# A helical minibinder on an HMG box surface

The surface covered by this binder lies on an HMG box domain-containing protein from Oikopleura dioica. It is mostly helical, with aromatic and small aliphatic side chains bordered by arginines, lysines and a few glutamates.

Target sequence: MGRAKKDPNAPKRPQTAFFLFAADNRADAKKCLPEGSRVSEVAKKLGVMWKEVDAKTKEKYQSQAEENKAKYAEEMEAYRNSQAVTANDSE

Starting binder, 94 residues: SELSEEKIEELAEKLEDIFQDKIDKAEEKLEKKKGKEPVEELVDELAMEGHIAMYDIAEKNIEKGEEGVYEKAEKVFEKLIKKFEKKIEEVANQ

Structure prediction before any mutation:
Amino acid sequence: MGRAKKDPNAPKRPQTAFFLFAADNRADAKKCLPEGSRVSEVAKKLGVMWKEVDAKTKEKYQSQAEENKAKYAEEMEAYRNSQAVTANDSE
Amino acid sequence: SELSEEKIEELAEKLEDIFQDKIDKAEEKLEKKKGKEPVEELVDELAMEGHIAMYDIAEKNIEKGEEGVYEKAEKVFEKLIKKFEKKIEEVANQ
Repeated sequence: MGRAKKDPNAPKRPQTAFFLFAADNRADAKKCLPEGSRVSEVAKKLGVMWKEVDAKTKEKYQSQAEENKAKYAEEMEAYRNSQAVTANDSE
Repeated sequence: SELSEEKIEELAEKLEDIFQDKIDKAEEKLEKKKGKEPVEELVDELAMEGHIAMYDIAEKNIEKGEEGVYEKAEKVFEKLIKKFEKKIEEVANQ
């Protein structure tokens, strides 16, 4: 049982730039590897691809990650306020 | 085998949530001490290393069940965070 089941209404943590890149590029990484390659080898390939990606593409993902962090901060503030109201109503 | 890959990916995604929390806390702590620039420069390497580790851990443990996998992951992630902190200290001392 994972920690992720604490509260389904809580905002999800935003991904870093690399994780966003990995999600977009997993299929291409698999195509670069022999058929039947292990999932851990695909993860290693994604790391190599990230180190080789051009700076413009890296900055795109870094900017998206920063934007997602700002949105998450706003969502967490709203979530905390709703939890305070809910706790008071339960009394 | 396709079912195994799907299950490995699902477990890795659960580990990603744990690791994201650790990254966020480390970034906040280190940015206060060392500034944002060195942390932003190196955090993606940490994320990359964690991504590789979470898939390796998931793959090795999927057939044994999920028992204890989170404890193993926590130990690995803590080592990666300490490596990251050490690298930030080295860059900031330049």

All structures and outcomes here were computed, and no affinity was measured. Each variant was made from the best design so far, called the reference, and compared with it. Edits always refer to the binder. Both chains have an F19 and an E59.

## The loop at target R38 and its neighbors

E5T with E59R was predicted to be very harmful. Binder E59, on helix 2, had formed a salt bridge with target R38. Arginine kept the hydrogen bond to target S40 but put like charges together, a likely source of the penalty. On helix 1, T5 also lost most of its contact with target V39.

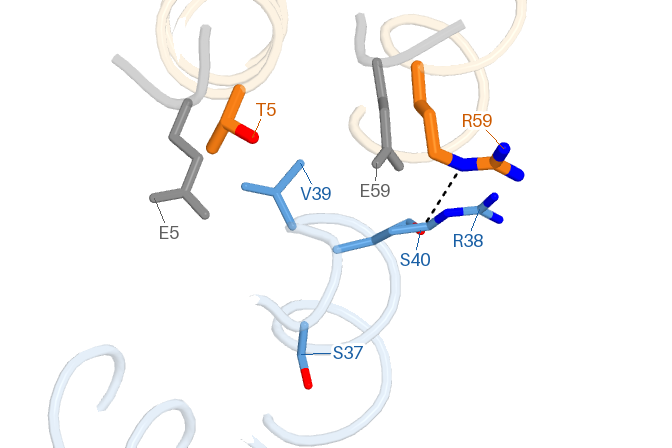
E59R and E5T beside target R38, V39 and S40, with old side chains gray, new ones orange and target residues blue. Here and below, any dashes link polar atoms that lie close in one sampled model; some don't hold up in repeat predictions, and the text doesn't count them.

D24E with Y55F was predicted to be harmless but no improvement, so the reference stood. The longer acid at position 24 preserved the salt bridge to target R13. Phenylalanine gave up the tyrosine's hydrogen bond to target R26 yet rested against R26, V39 and A43, suggesting that the ring mattered more than its hydroxyl.

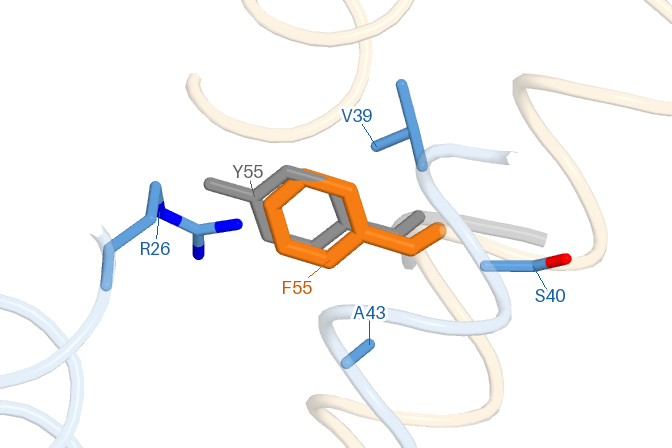
Y55F among target R26, V39, S40 and A43.

The calculation disfavored Q20F with Y55R. F20 added target T16 to its contact with R13, but R55 kept only target V39, losing R26 and A43. A flexible cation was probably a poor substitute for a ring beside an arginine.

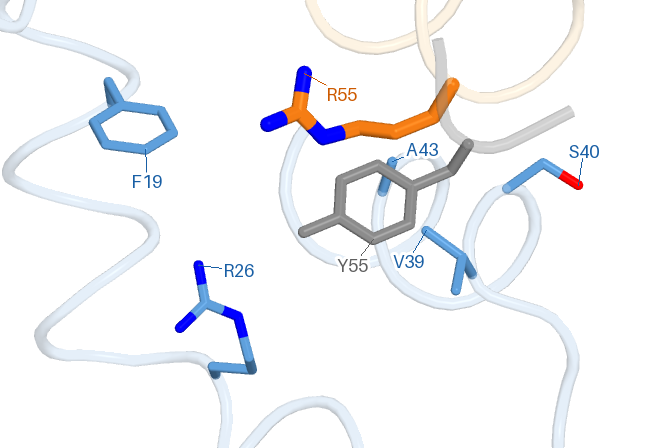
Y55R near target R26, V39 and A43.

## Around the target's phenylalanine pair

With E5F and H51I, the modelled interface deteriorated sharply. Binder H51, in helix 2, had touched target F18, F19, A22 and A43 while hydrogen-bonding to R26. Branched, nonpolar isoleucine retained only F18. That loss seemed the likelier cause, since F5 kept target V39 and also reached R38.

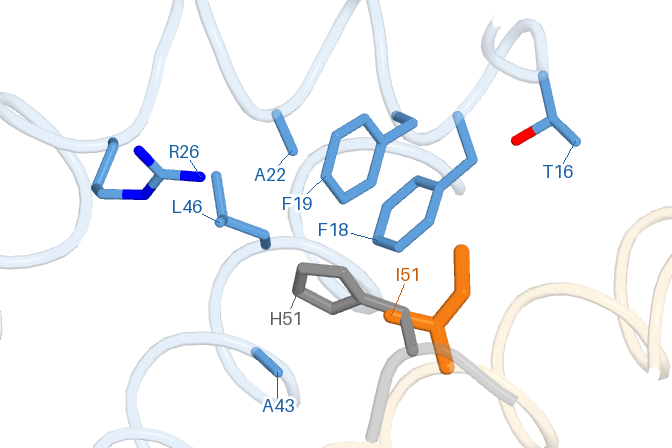
H51I near target F18, F19, A22, R26 and A43.

E16Q with M48Q was predicted to be harmful. Q16 still lay against target F19 but lost the hydrogen bond to Q15. Q48 stayed against target F18 and K51, exchanging G47 for W50. Its polar amide may have suited this largely nonpolar site less well than methionine.

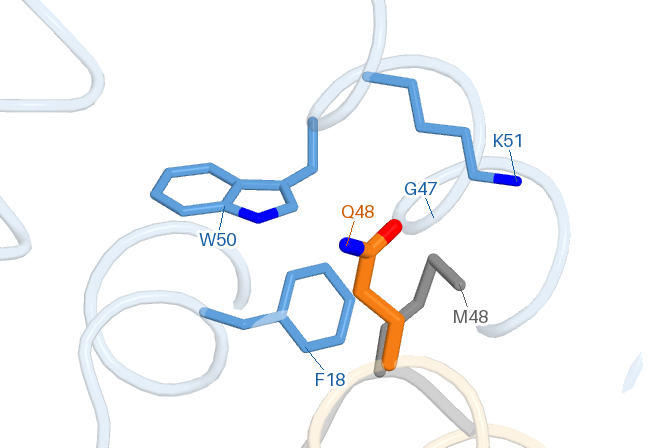
M48Q among target F18, G47, W50 and K51.

F19V with E59R was strongly disfavored by the calculation. Binder F19, on helix 1, had only grazed target F19, and valine made no lasting contact. R59 again replaced attraction to target R38 with repulsion, and a second large decline with different accompanying edits pointed toward this charge reversal.

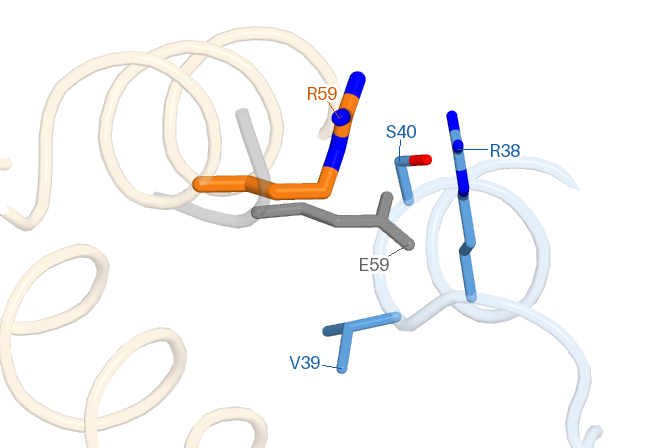
E59R beside target R38, V39 and S40.

## Helix 2 from target W50 to V39

The modelled interface improved with D44W and D56V, and this variant became the reference. D44 had touched target W50 and hydrogen-bonded to Q62. Tryptophan kept both interactions and spread across target K58, E59 and Q62, where its broad ring could cover the aliphatic parts of long side chains. Position 56 only brushed target S40 before and after, so W44 was the more plausible contributor, though it was not tested alone.

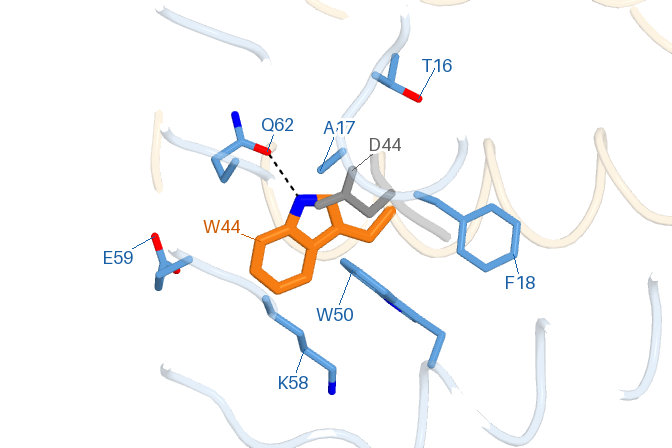
D44W near target W50, K58, E59 and Q62.

I8T with Y55D was predicted to be severely harmful, leaving no reliable binding pose. In this reference, binder I8 had no persistent contact, whereas Y55 lay across target V39, S40 and A43. A short, charged aspartate probably could not replace that ring.

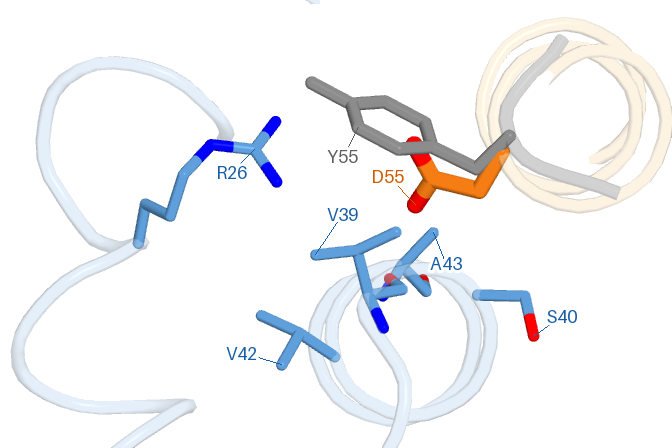
Y55D overlaid on the reference pose, near target R26, V39, S40 and A43.

## Helix 1 and the outlying helix 3

I18V with E74M left the modelled interface essentially unchanged and was not kept. Neither position 18 on helix 1 nor position 74 on helix 3 held a steady target contact before or after, consistent with their tolerance of these edits.

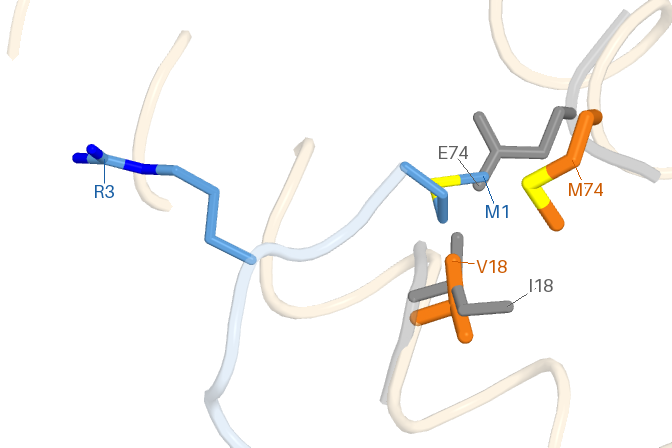
E74M and I18V, shown with target M1 and R3.

The calculation heavily disfavored E16N with E74K. The shorter asparagine lost both the hydrogen bond to target Q15 and the contact with target F19, which binder M54 also ceased to touch. Together with E16Q, this suggested that both length and the carboxylate were useful. K74 stayed off the interface, though its added positive charge may have counted against it with this basic target.

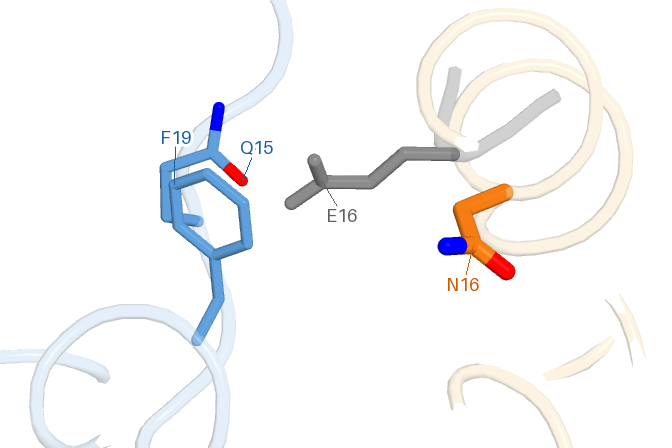
E16N beside target Q15 and F19.

## The middle and ends of helix 2

W44S with E59Y was predicted to be very harmful, and the binder could not be placed with confidence. Serine removed the ring that had covered target W50 and its neighbors. Tyrosine replaced a glutamate that had touched target R38 and hydrogen-bonded to S40 and the V39 backbone. Either loss could have been responsible.

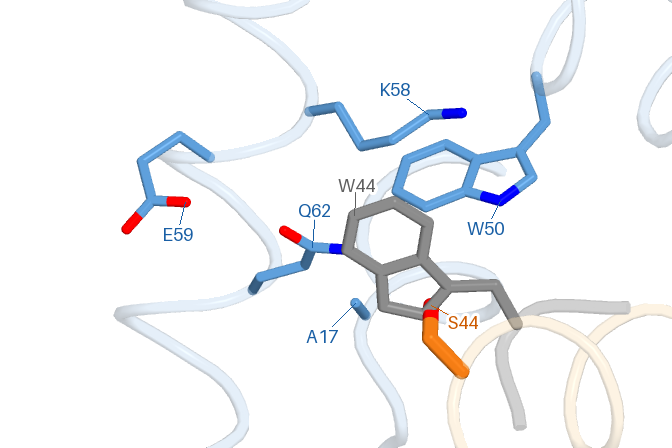
W44S near target W50, K58, E59 and Q62.

Q20K with M48E was also strongly disfavored, with no dependable pose. Binder Q20 had touched target R13, T16 and F19, so lysine would bring a positive charge near an arginine. Glutamate would put a charge where M48 had met target F18, G47 and K51, probably a cost despite the nearby lysine.

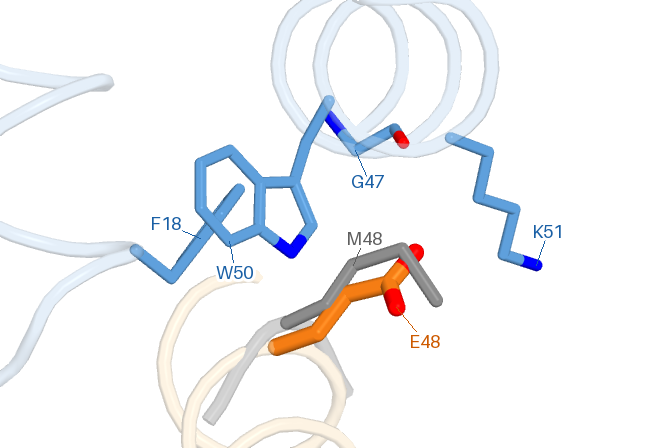
M48E near target F18, G47, W50 and K51.

The modelled interface deteriorated greatly with V56D and E59Y. The restored aspartate, like valine, hardly reached target S40. Y59 touched and hydrogen-bonded to target R38 but lost the bonds to S40 and the V39 backbone, suggesting that contact with the arginine was not enough.

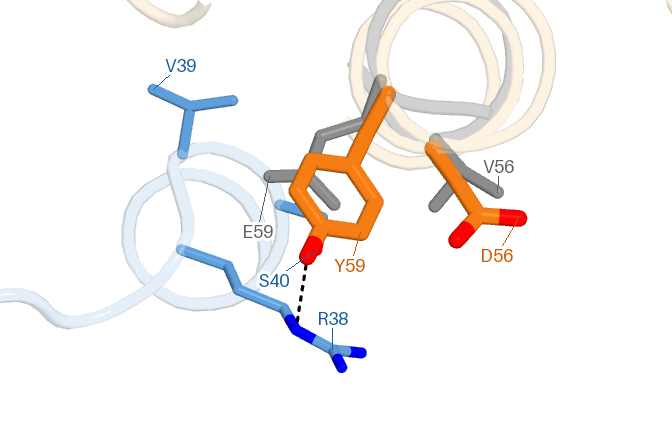
E59Y and V56D beside target R38, V39 and S40.

M48W with I52D was predicted to do major harm, and its pose was uncertain. Tryptophan may have been too bulky against target F18 and G47, while aspartate removed the nonpolar surface that binder I52 had presented to target A43 and K44.

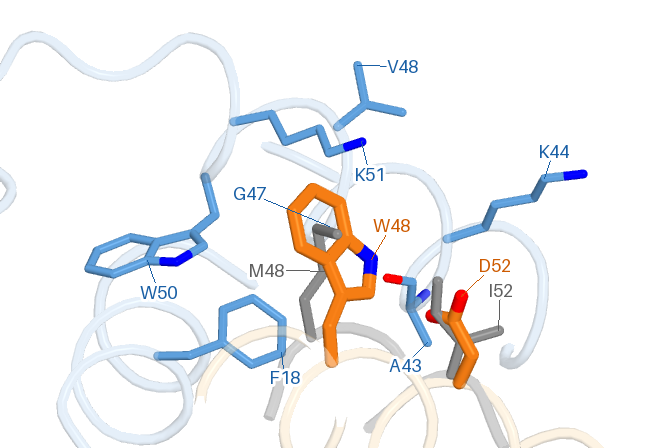
M48W and I52D near target F18, A43, K44, G47 and K51.

## The two helices beside target V39

I8T with E10K was predicted to be helpful, and both edits entered the reference. On helix 1, T8 settled against target V39, where isoleucine had made no steady contact in the preceding reference. Position 10 stayed clear of the target, so the contacts explained the gain only in part. The result also pointed to Y55D as the main problem in the earlier variant containing I8T.

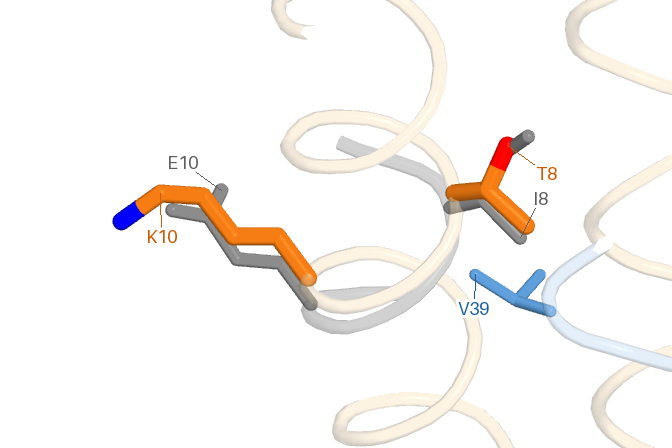
I8T and E10K, shown with target V39.

The calculation strongly disfavored I23E with E59W and gave no trustworthy pose. Binder I23 had rested on target T16, and glutamate made that position charged. Tryptophan could not reproduce the salt bridge from binder E59 to target R38, and was probably ill suited to its hydrogen bonds with V39 and S40.

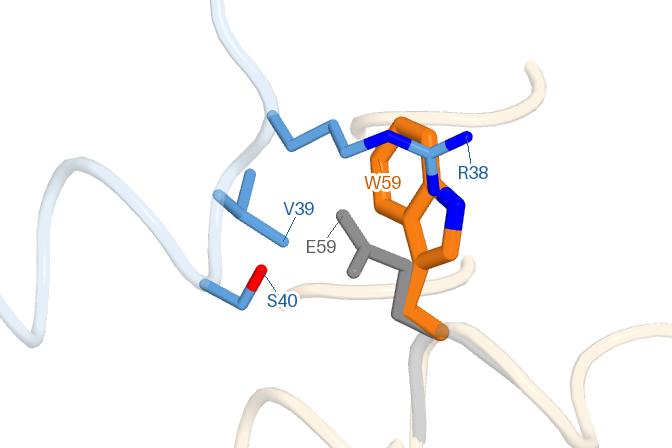
E59W overlaid on the reference pose, beside target R38, V39 and S40.

## The flank at target W50

With W44N and I81L, the modelled interface deteriorated. N44 kept the contact with target W50 and the hydrogen bond to Q62, and added bonds to the A17 and F18 backbone, but no longer covered target K58, E59 and Q62. Position 81, on helix 3, made no steady contact either way. The new polar bonds apparently did not compensate for the lost ring.

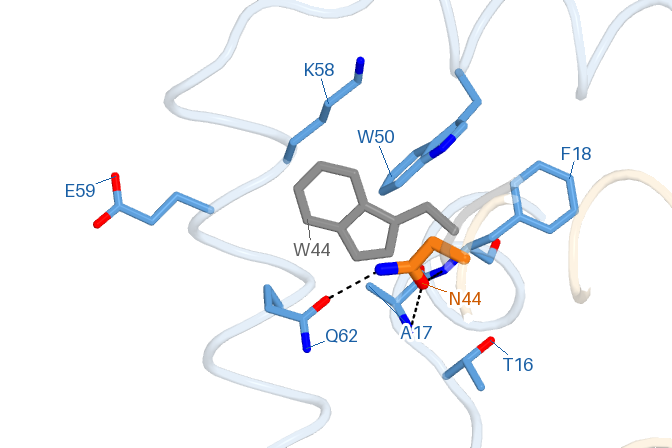
W44N near target A17, F18, W50, K58, E59 and Q62.

## The complete interface

The best design carried I8T, E10K, D44W and D56V. Its interface was confidently modelled, and the calculation favored it by a wide margin over the start.

Final binder: SELSEEKTEKLAEKLEDIFQDKIDKAEEKLEKKKGKEPVEELVWELAMEGHIAMYVIAEKNIEKGEEGVYEKAEKVFEKLIKKFEKKIEEVANQ

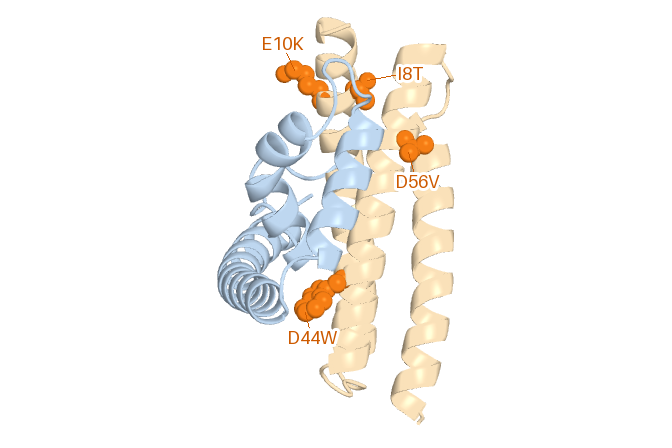
The final complex, with the target pale blue, the binder pale orange and side chains that differ from the start as orange spheres.

Because edits came in pairs, preferences at single positions remained inferences. Along binder helix 2, the predictions favored a broad ring at 44 beside target W50, flexible methionine at 48, histidine at 51 between the target's phenylalanines and R26, a nonpolar residue at 52, and tyrosine or phenylalanine at 55. They consistently favored keeping glutamate at 59, facing target R38 and S40.

On helix 1, the favored design had glutamate at 16 near target Q15, threonine at 8 against target V39, and acidic residues facing target R13, K30 and K69. The predictions argued against arginine or aromatic rings at binder position 59, small polar residues at 44, shortening the side chain at 16, and charges at 48, 52 or 55.